The surface this binder covers, on a plasmid stabilization protein from Methylosinus, is a stretch of loops and strands with a helix alongside. It mixes aromatic and aliphatic side chains with several arginines. The binder is an 84-residue, mostly helical miniprotein. Every structure and outcome described here is a prediction, and no binding measurement lies behind any of them.

The target's sequence is: MARLVVTKLAEADLAGILAGVASEAGVGTAEKYCARFESFFDRLSVYPESYPTRPSLGSHIRVGVVFPYLVIYRHDAAEDMIGVLRILHGRRDITRDLLRA

The starting binder's sequence is: MSRLLEAFKRYGENSKYGPPLSEEEYERFEKFIELYENGNLEEIDFDEFLDVTSEHDAVFYNAFVEVYGEEGFLAFMEALVELH

Computed backbone of the complex, before any changes:
Amino acid sequence: MARLVVTKLAEADLAGILAGVASEAGVGTAEKYCARFESFFDRLSVYPESYPTRPSLGSHIRVGVVFPYLVIYRHDAAEDMIGVLRILHGRRDITRDLLRA
Amino acid sequence: MSRLLEAFKRYGENSKYGPPLSEEEYERFEKFIELYENGNLEEIDFDEFLDVTSEHDAVFYNAFVEVYGEEGFLAFMEALVELH
Repeated sequence: MARLVVTKLAEADLAGILAGVASEAGVGTAEKYCARFESFFDRLSVYPESYPTRPSLGSHIRVGVVFPYLVIYRHDAAEDMIGVLRILHGRRDITRDLLRA
Repeated sequence: MSRLLEAFKRYGENSKYGPPLSEEEYERFEKFIELYENGNLEEIDFDEFLDVTSEHDAVFYNAFVEVYGEEGFLAFMEALVELH
């Protein structure tokens, strides 16, 4: 079971998403999304390479999905570690620059 | 059997992509796939789709991308959100 770390940028991404959902669809819906992300992180820790790599974004970068959001992460197999780098809406263009901070 | 359903079953049988699916879960996905591939996207229950895919998200993603490509998946995602 891999150790999963959420970066400060990804934490901010998620907080913004949940705040937006709460504003547009209510706190109950935001709580449902929060639970879906937590469940996704748990599954990712057990199945760290279940999503394909995205070499265009960088070494060991993978993109998972919590519908309709994309979760950009890296799996370091040697350390058995997952770094969640960004969480973005699927319409957003994803570039290497979004991963720098 | 549709290409998407065949791919879904193949990925679902491989433990790399997630926990095993129950027979009931395969039946729910089969019904969803039929609605999607027959052009009945508006008949898909959005909450049921989210519920059934929650534990098998990677299986569904890999199967869908194999058949329709990543751009096909993004278009599907956008269309489903717009209908909701």

At the outset, binder helices 3 and 5 surround the target's Phe67, while helix 4 lies along its Ser50, Tyr51 and Pro52. Each round makes replacements in the binder and is compared with the reference, the best design so far.

What happens in round 1, with lysine 16 to arginine, phenylalanine 46 to tryptophan and phenylalanine 76 to proline? The result is a predicted loss. Arg16 hydrogen-bonds to the backbone of target Glu49 but sits near the like charge of target Arg62. Binder positions 46, 49 and 50 all lose their packing on target Phe67. Proline cannot donate a backbone hydrogen bond, so it may be distorting helix 5.

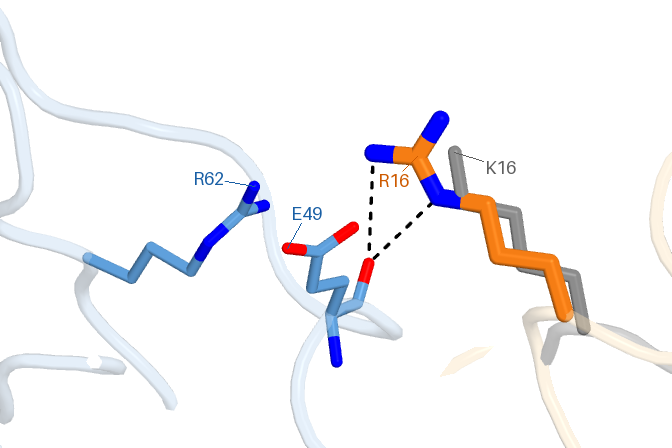
Lysine 16 to arginine is shown near target Glu49 and Arg62, with the old side chain gray, the new one orange and target residues blue. Throughout, dashed lines are the polar contacts of just the one model drawn; the text counts only contacts that most of the models share.

How does round 2 fare with phenylalanine 49 to leucine and asparagine 62 to glutamate? It brings a large predicted loss, and the binder cannot be placed reliably. Phe49 packs on target Phe67 in the reference, and Asn62 hydrogen-bonds to the backbone of target Ser50. Leucine offers less surface and glutamate cannot donate that bond, so either could be responsible.

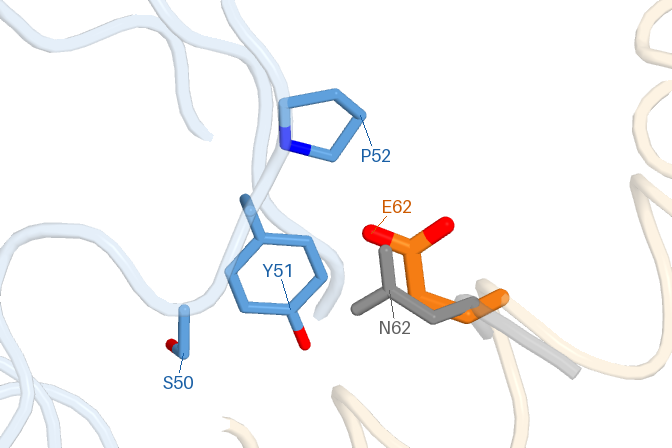
Asparagine 62 to glutamate is shown beside target Ser50, Tyr51 and Pro52.

What comes of phenylalanine 46 to tyrosine and serine 54 to aspartate in round 3? A predicted gain makes this the new reference, carrying both forward. Tyr46 keeps the packing on target Phe67. Asp54 retains serine's backbone hydrogen bond to target Arg43 and adds packing and a salt bridge with target Arg36. Binder Glu82 also pairs with target Arg91. The added charge pairing plausibly helps, though neither replacement is tested alone.

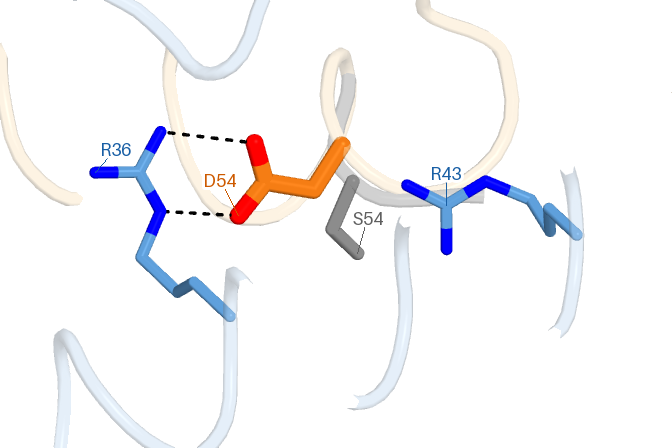
Serine 54 to aspartate is shown with target Arg36 and Arg43.

Where do glutamate 70 to asparagine, leucine 74 to valine and methionine 77 to isoleucine lead in round 4? They lead to a predicted loss. Neutral Asn70 still touches target Arg54 but gives up the salt bridge. Val74 no longer reaches target Leu70, and Ile77 keeps target Phe67 and Gly90 while losing Pro68. These shorter side chains seem to cover the surface less fully.

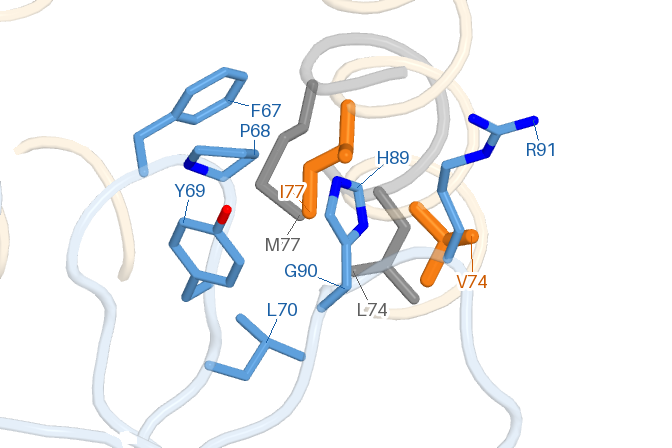
Methionine 77 to isoleucine and leucine 74 to valine are shown near target Phe67, Pro68, Leu70 and Gly90.

What about round 5, with leucine 50 to arginine and tyrosine 61 to asparagine? The predicted loss is large. Leu50 packs on target Arg36 and Phe67, whereas Arg50 puts a positive charge beside Arg36. Asn61 keeps target Pro52 and bonds to the backbone of Val63, but loses the ring's packing on Tyr51 and Val65. Repulsion and lost nonpolar contact probably both count.

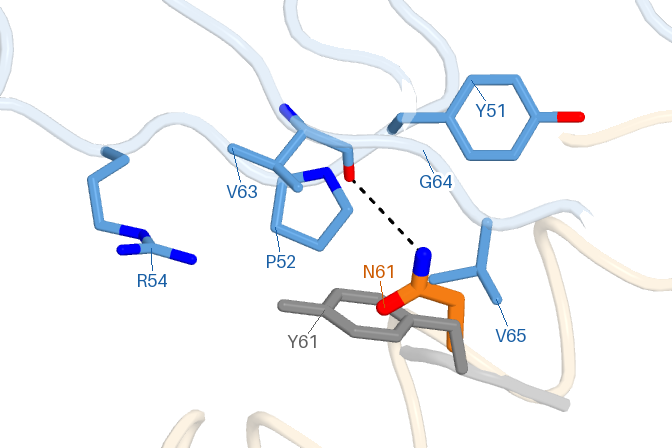
Tyrosine 61 to asparagine is shown among target Tyr51, Pro52, Val63 and Val65.

How does the design respond in round 6 to lysine 9 to arginine, aspartate 54 to serine and methionine 77 to glutamine? It shows a predicted loss. Position 9 has no lasting target contact with either side chain. Ser54 gives up the salt bridge to target Arg36, and Gln77 bonds to the backbone of target Pro68 but loses Gly90. This fits a useful role for Asp54, although a polar group at 77 could also be costly.

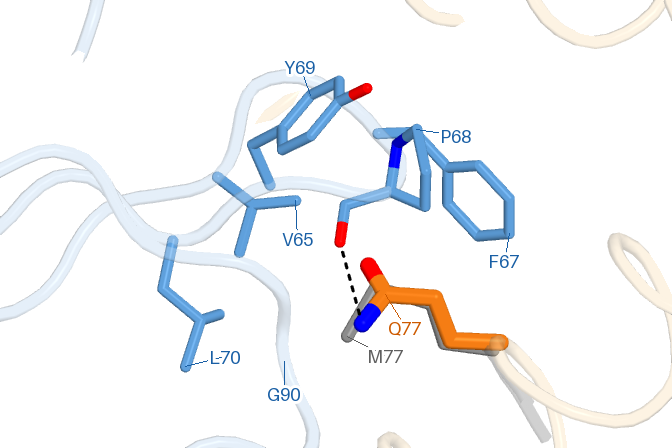
Methionine 77 to glutamine is shown near target Phe67, Pro68 and Gly90.

What follows in round 7 from glutamate 55 to aspartate and phenylalanine 76 to proline? A large predicted loss follows. Position 55 only grazes target Arg43, before and after. Pro76 loses the ring's contact with target Phe67, and binder Phe49 and Leu50 come off that residue too, as in round 1. The repetition suggests that this proline disrupts packing well beyond its own position.

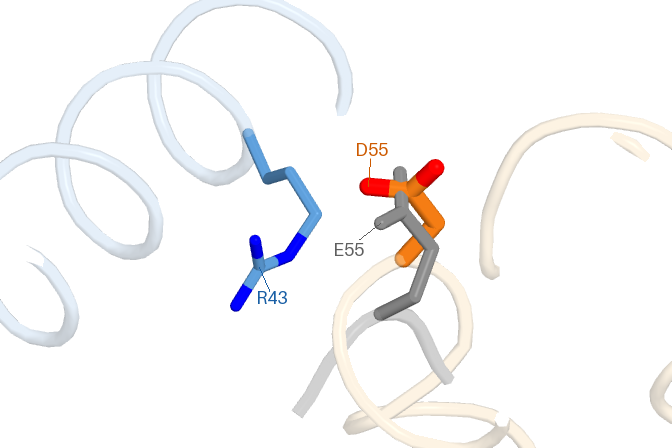
Glutamate 55 to aspartate is shown next to target Arg43.

What is the effect of leucine 50 to phenylalanine and methionine 77 to glutamate in round 8? The pair gives a predicted loss. Phe50 keeps leucine's partners, target Arg36 and Phe67, but Glu77 drops target Pro68 and Gly90. Binder Phe49 and Phe76 also leave Phe67. A carboxylate likely suits this nonpolar patch poorly, and the larger ring at 50 may crowd its neighbors.

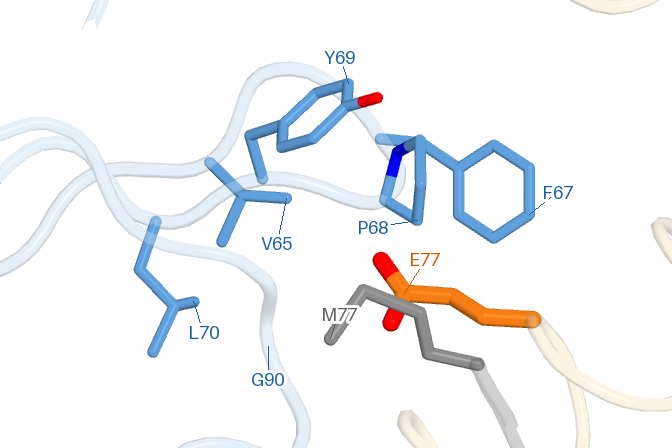
Methionine 77 to glutamate is shown near target Phe67, Pro68 and Gly90.

How does round 9 turn out, with tyrosine 61 to tryptophan, glutamate 70 to valine and leucine 74 to tyrosine? It ends in a predicted loss. Tyr74 reaches beyond target Leu70 to Phe67, Pro68 and Gly90. However, Trp61 loses target Pro52, Val70 cannot pair with target Arg54, and binder Tyr46 and Phe49 leave Phe67. The new contacts apparently fail to repay the old ones.

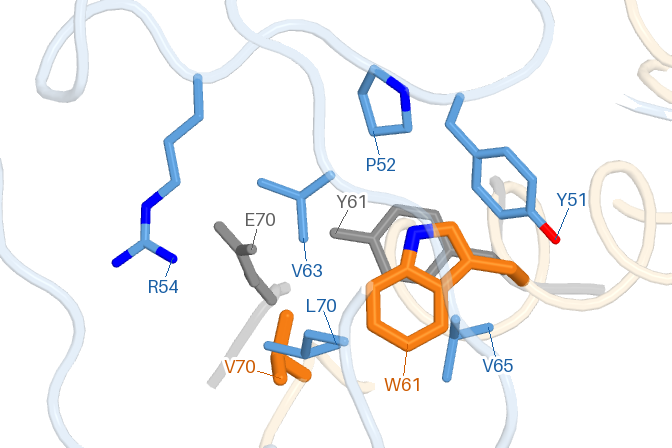
Tyrosine 61 to tryptophan and glutamate 70 to valine are shown near target Tyr51, Pro52, Arg54 and Val65.

What do serine 15 to alanine, phenylalanine 73 to tyrosine and leucine 74 to phenylalanine do in round 10? The prediction is essentially unchanged, and the reference stays. Ala15 brushes target Tyr47 as serine does, Tyr73 keeps target Val65 and Phe67, and Phe74 keeps target Leu70. Similar side chains seem to do similar jobs here. Binder Glu82 loses its salt bridge to target Arg91 without evident cost.

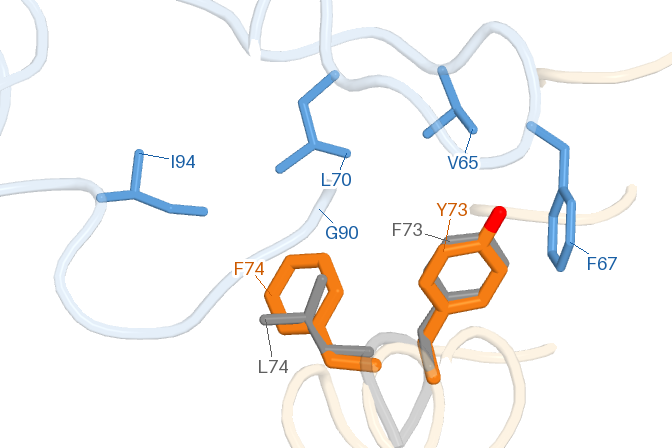
Phenylalanine 73 to tyrosine and leucine 74 to phenylalanine are shown near target Val65, Phe67 and Leu70.

What does round 11 yield with lysine 16 to arginine, alanine 58 to leucine and phenylalanine 73 to tyrosine? It yields a large predicted loss, with no dependable model of the complex. In the reference, Ala58 sits against target Ser50 and Tyr51, with a backbone hydrogen bond to the latter. Tyr73 is tolerated in round 10 and Lys16 is peripheral, so crowding by leucine is the likeliest cause.

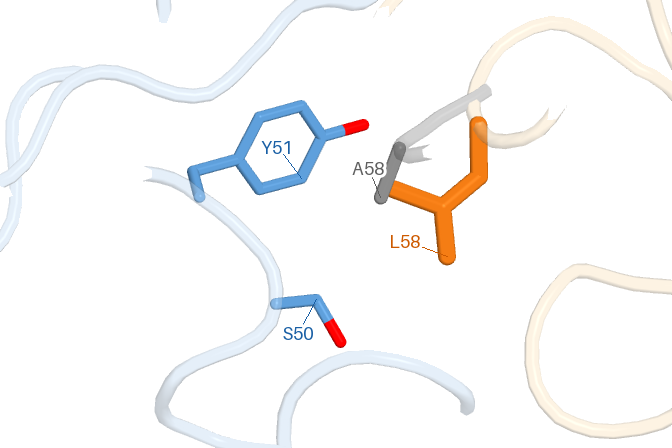
Alanine 58 to leucine is shown beside target Ser50 and Tyr51.

How do proline 19 to leucine, alanine 58 to glutamine and leucine 74 to phenylalanine fare in round 12? Together they produce a large predicted loss. Leu19 loosens proline's packing on target Tyr47, while Phe74 stays on target Leu70. Gln58 makes hydrogen bonds to target Tyr47 and Ser50 but loses the backbone bond to Tyr51. Its extra bulk may spoil the close approach that alanine allows.

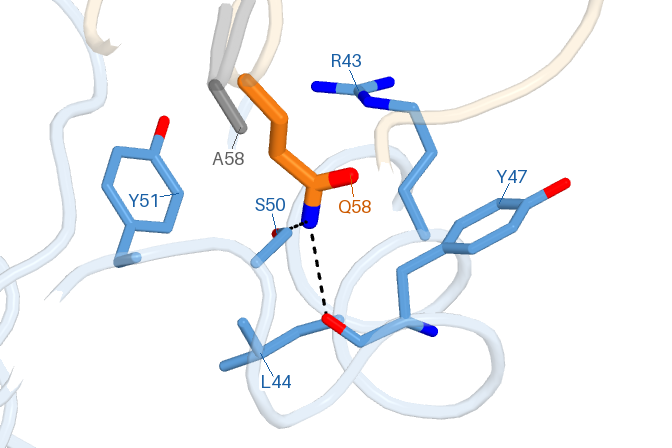
Alanine 58 to glutamine is shown near target Tyr47, Ser50 and Tyr51.

What results from methionine 77 to tryptophan and glutamate 82 to tryptophan in round 13? The outcome is a large predicted loss. Trp77 keeps target Phe67 and Pro68 and trades Gly90 for Tyr69 and Leu70, while binder Leu74 loses Leu70. Trp82 gives up the salt bridge to target Arg91. Since that bridge seems dispensable in round 10, a poor fit of the bulky ring at 77 is plausible.

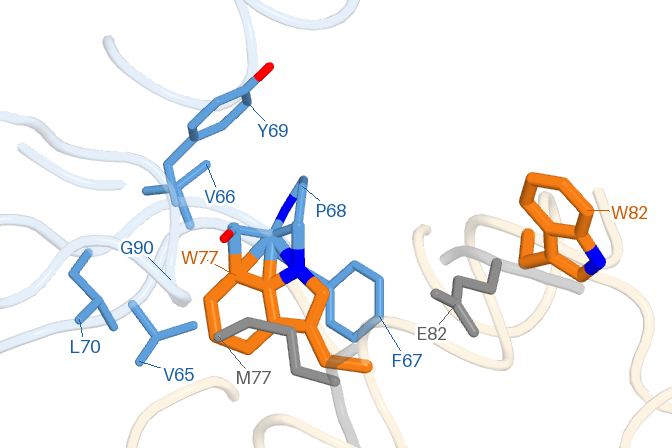
Methionine 77 to tryptophan and glutamate 82 to tryptophan are shown with target Phe67, Pro68, Tyr69 and Leu70.

What happens when round 14 combines proline 19 to phenylalanine, glutamate 55 to lysine and alanine 58 to leucine? The predicted loss is large, and the binder's position becomes uncertain. Leu58 is shared with round 11, which strengthens the case for crowding at target Ser50 and Tyr51. Replacing the proline on target Tyr47 and bringing a positive charge near target Arg43 may also contribute.

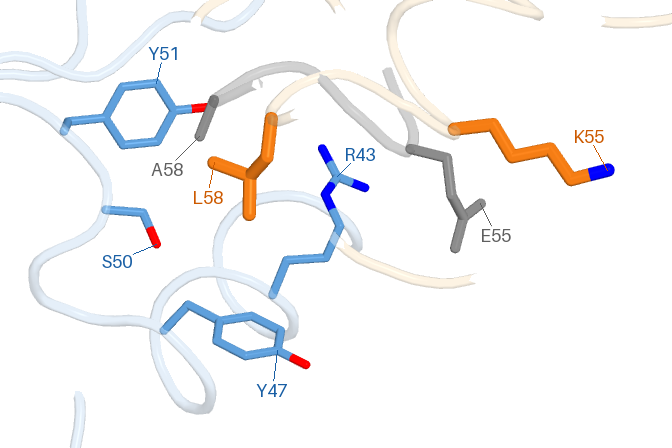
Alanine 58 to leucine and glutamate 55 to lysine are shown near target Arg43, Ser50 and Tyr51.

What comes of round 15, with glutamate 55 to proline, aspartate 57 to alanine and glutamate 71 to aspartate? It gives a predicted gain, and all three enter the new reference. The contacts do not explain this. Ala57 surrenders a salt bridge to target Arg43 and a hydrogen bond to target Tyr51, Pro55 only skims Arg43, and position 71 stays clear of the target. Proline may stiffen its loop and alanine may stabilize helix 4, but both ideas are conjecture.

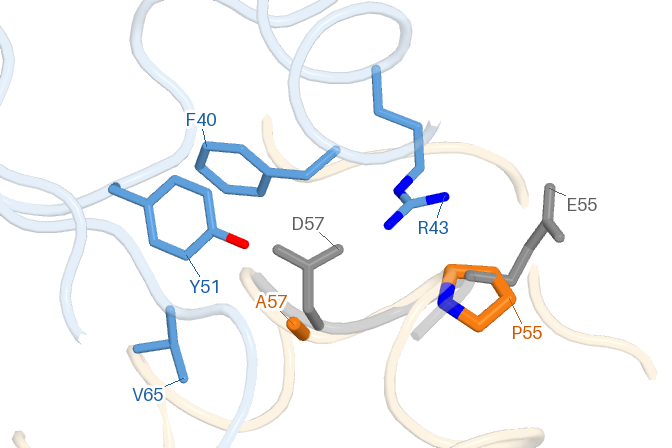
Aspartate 57 to alanine and glutamate 55 to proline are shown near target Arg43, Tyr51 and Val65.

Where does round 16 go with glycine 18 to valine, phenylalanine 73 to tryptophan and glutamate 78 to aspartate? The design takes a large predicted loss. Val18 makes only glancing contact, and Asp78 gains a salt bridge to target Arg91. Trp73 keeps target Phe67 but loses Val65, and binder Tyr61 slips off target Pro52. The double ring may be too large, or the loop may need glycine's flexibility.

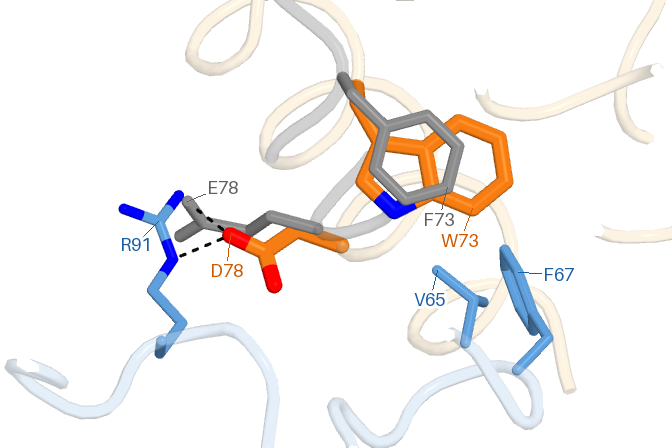
Phenylalanine 73 to tryptophan and glutamate 78 to aspartate are shown with target Val65, Phe67 and Arg91.

How do tyrosine 46 to methionine, asparagine 62 to isoleucine and glutamate 78 to tryptophan perform in round 17? They amount to a predicted loss. Met46 still touches target Phe67, but binder Phe49 and Phe73 no longer do. Ile62 exchanges the hydrogen bond to the backbone of target Ser50 for packing on Pro52, and Trp78 rests on target Arg91. The missing bond and thinner aromatic packing are both reasonable explanations.

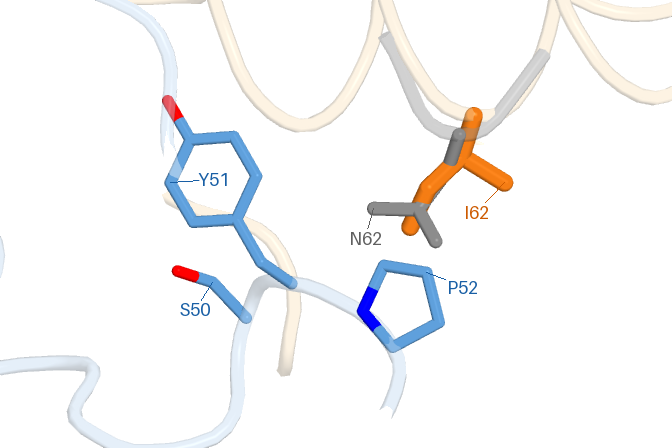
Asparagine 62 to isoleucine is shown beside target Ser50, Tyr51 and Pro52.

What does round 18 bring with proline 55 to tyrosine, alanine 57 to glycine and methionine 77 to tyrosine? It brings a large predicted loss, which the contacts do not account for. Tyr55 packs on target Arg43, and Tyr77 keeps methionine's partners while bonding to the backbone of target Pro68 and Gly90. Gly57 loses only a faint touch on target Val65. Removing proline and adding glycine could make the binder's backbone too flexible.

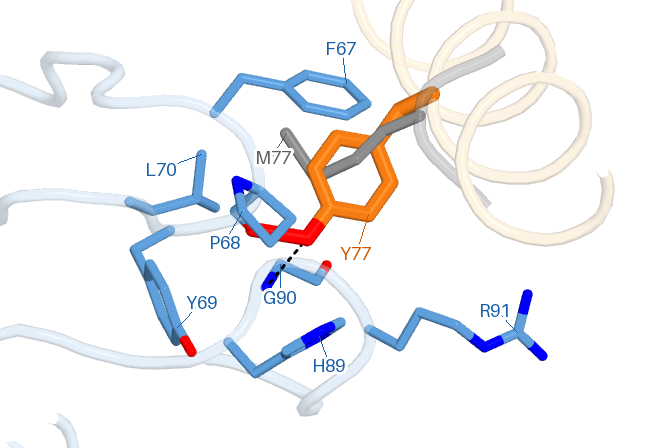
Methionine 77 to tyrosine is shown near target Phe67, Pro68 and Gly90.

The best design overall comes from round 15 and carries Tyr46, Asp54, Pro55, Ala57 and Asp71. It shows a large predicted gain over the start, and its interface is modelled with confidence.

Its sequence is: MSRLLEAFKRYGENSKYGPPLSEEEYERFEKFIELYENGNLEEIDYDEFLDVTDPHAAVFYNAFVEVYGEDGFLAFMEALVELH

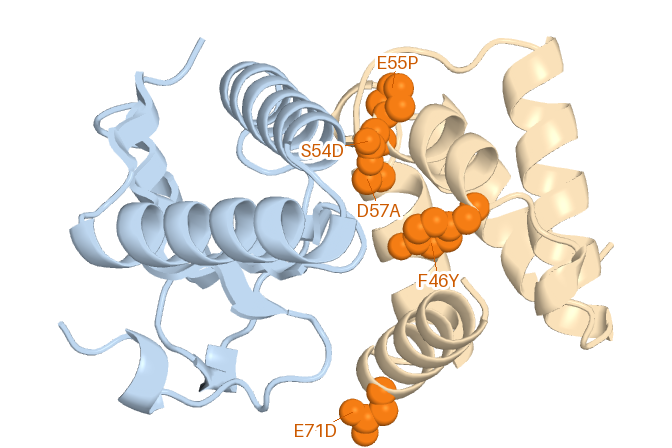
The whole final complex is shown with the target pale blue, the binder pale orange and the side chains that differ from the start as orange spheres.

What, then, does this target want from a binder? The predictions favor a nonpolar pocket around target Phe67, built from binder Tyr46, Phe49, Leu50, Phe73, Phe76, Met77 and Leu80. Phenylalanine or tyrosine serves at 73, while every round that replaces the flexible Met77 gives a predicted loss. Along target Ser50 to Pro52, they favor a small alanine at binder position 58, tyrosine at 61 and a hydrogen-bonding asparagine at 62, with Pro19 nearby on target Tyr47. Acidic side chains at binder positions 54 and 70 suit target Arg36 and Arg54, whereas salt bridges to target Arg43 and Arg91 appear optional.

The predictions argue against bulk at binder position 58, proline at 76, tryptophan at 46, 73 or 77, and positive charge facing target Arg36. Because the replacements always come in groups, these preferences are inferences, and the firmest are those that recur across rounds.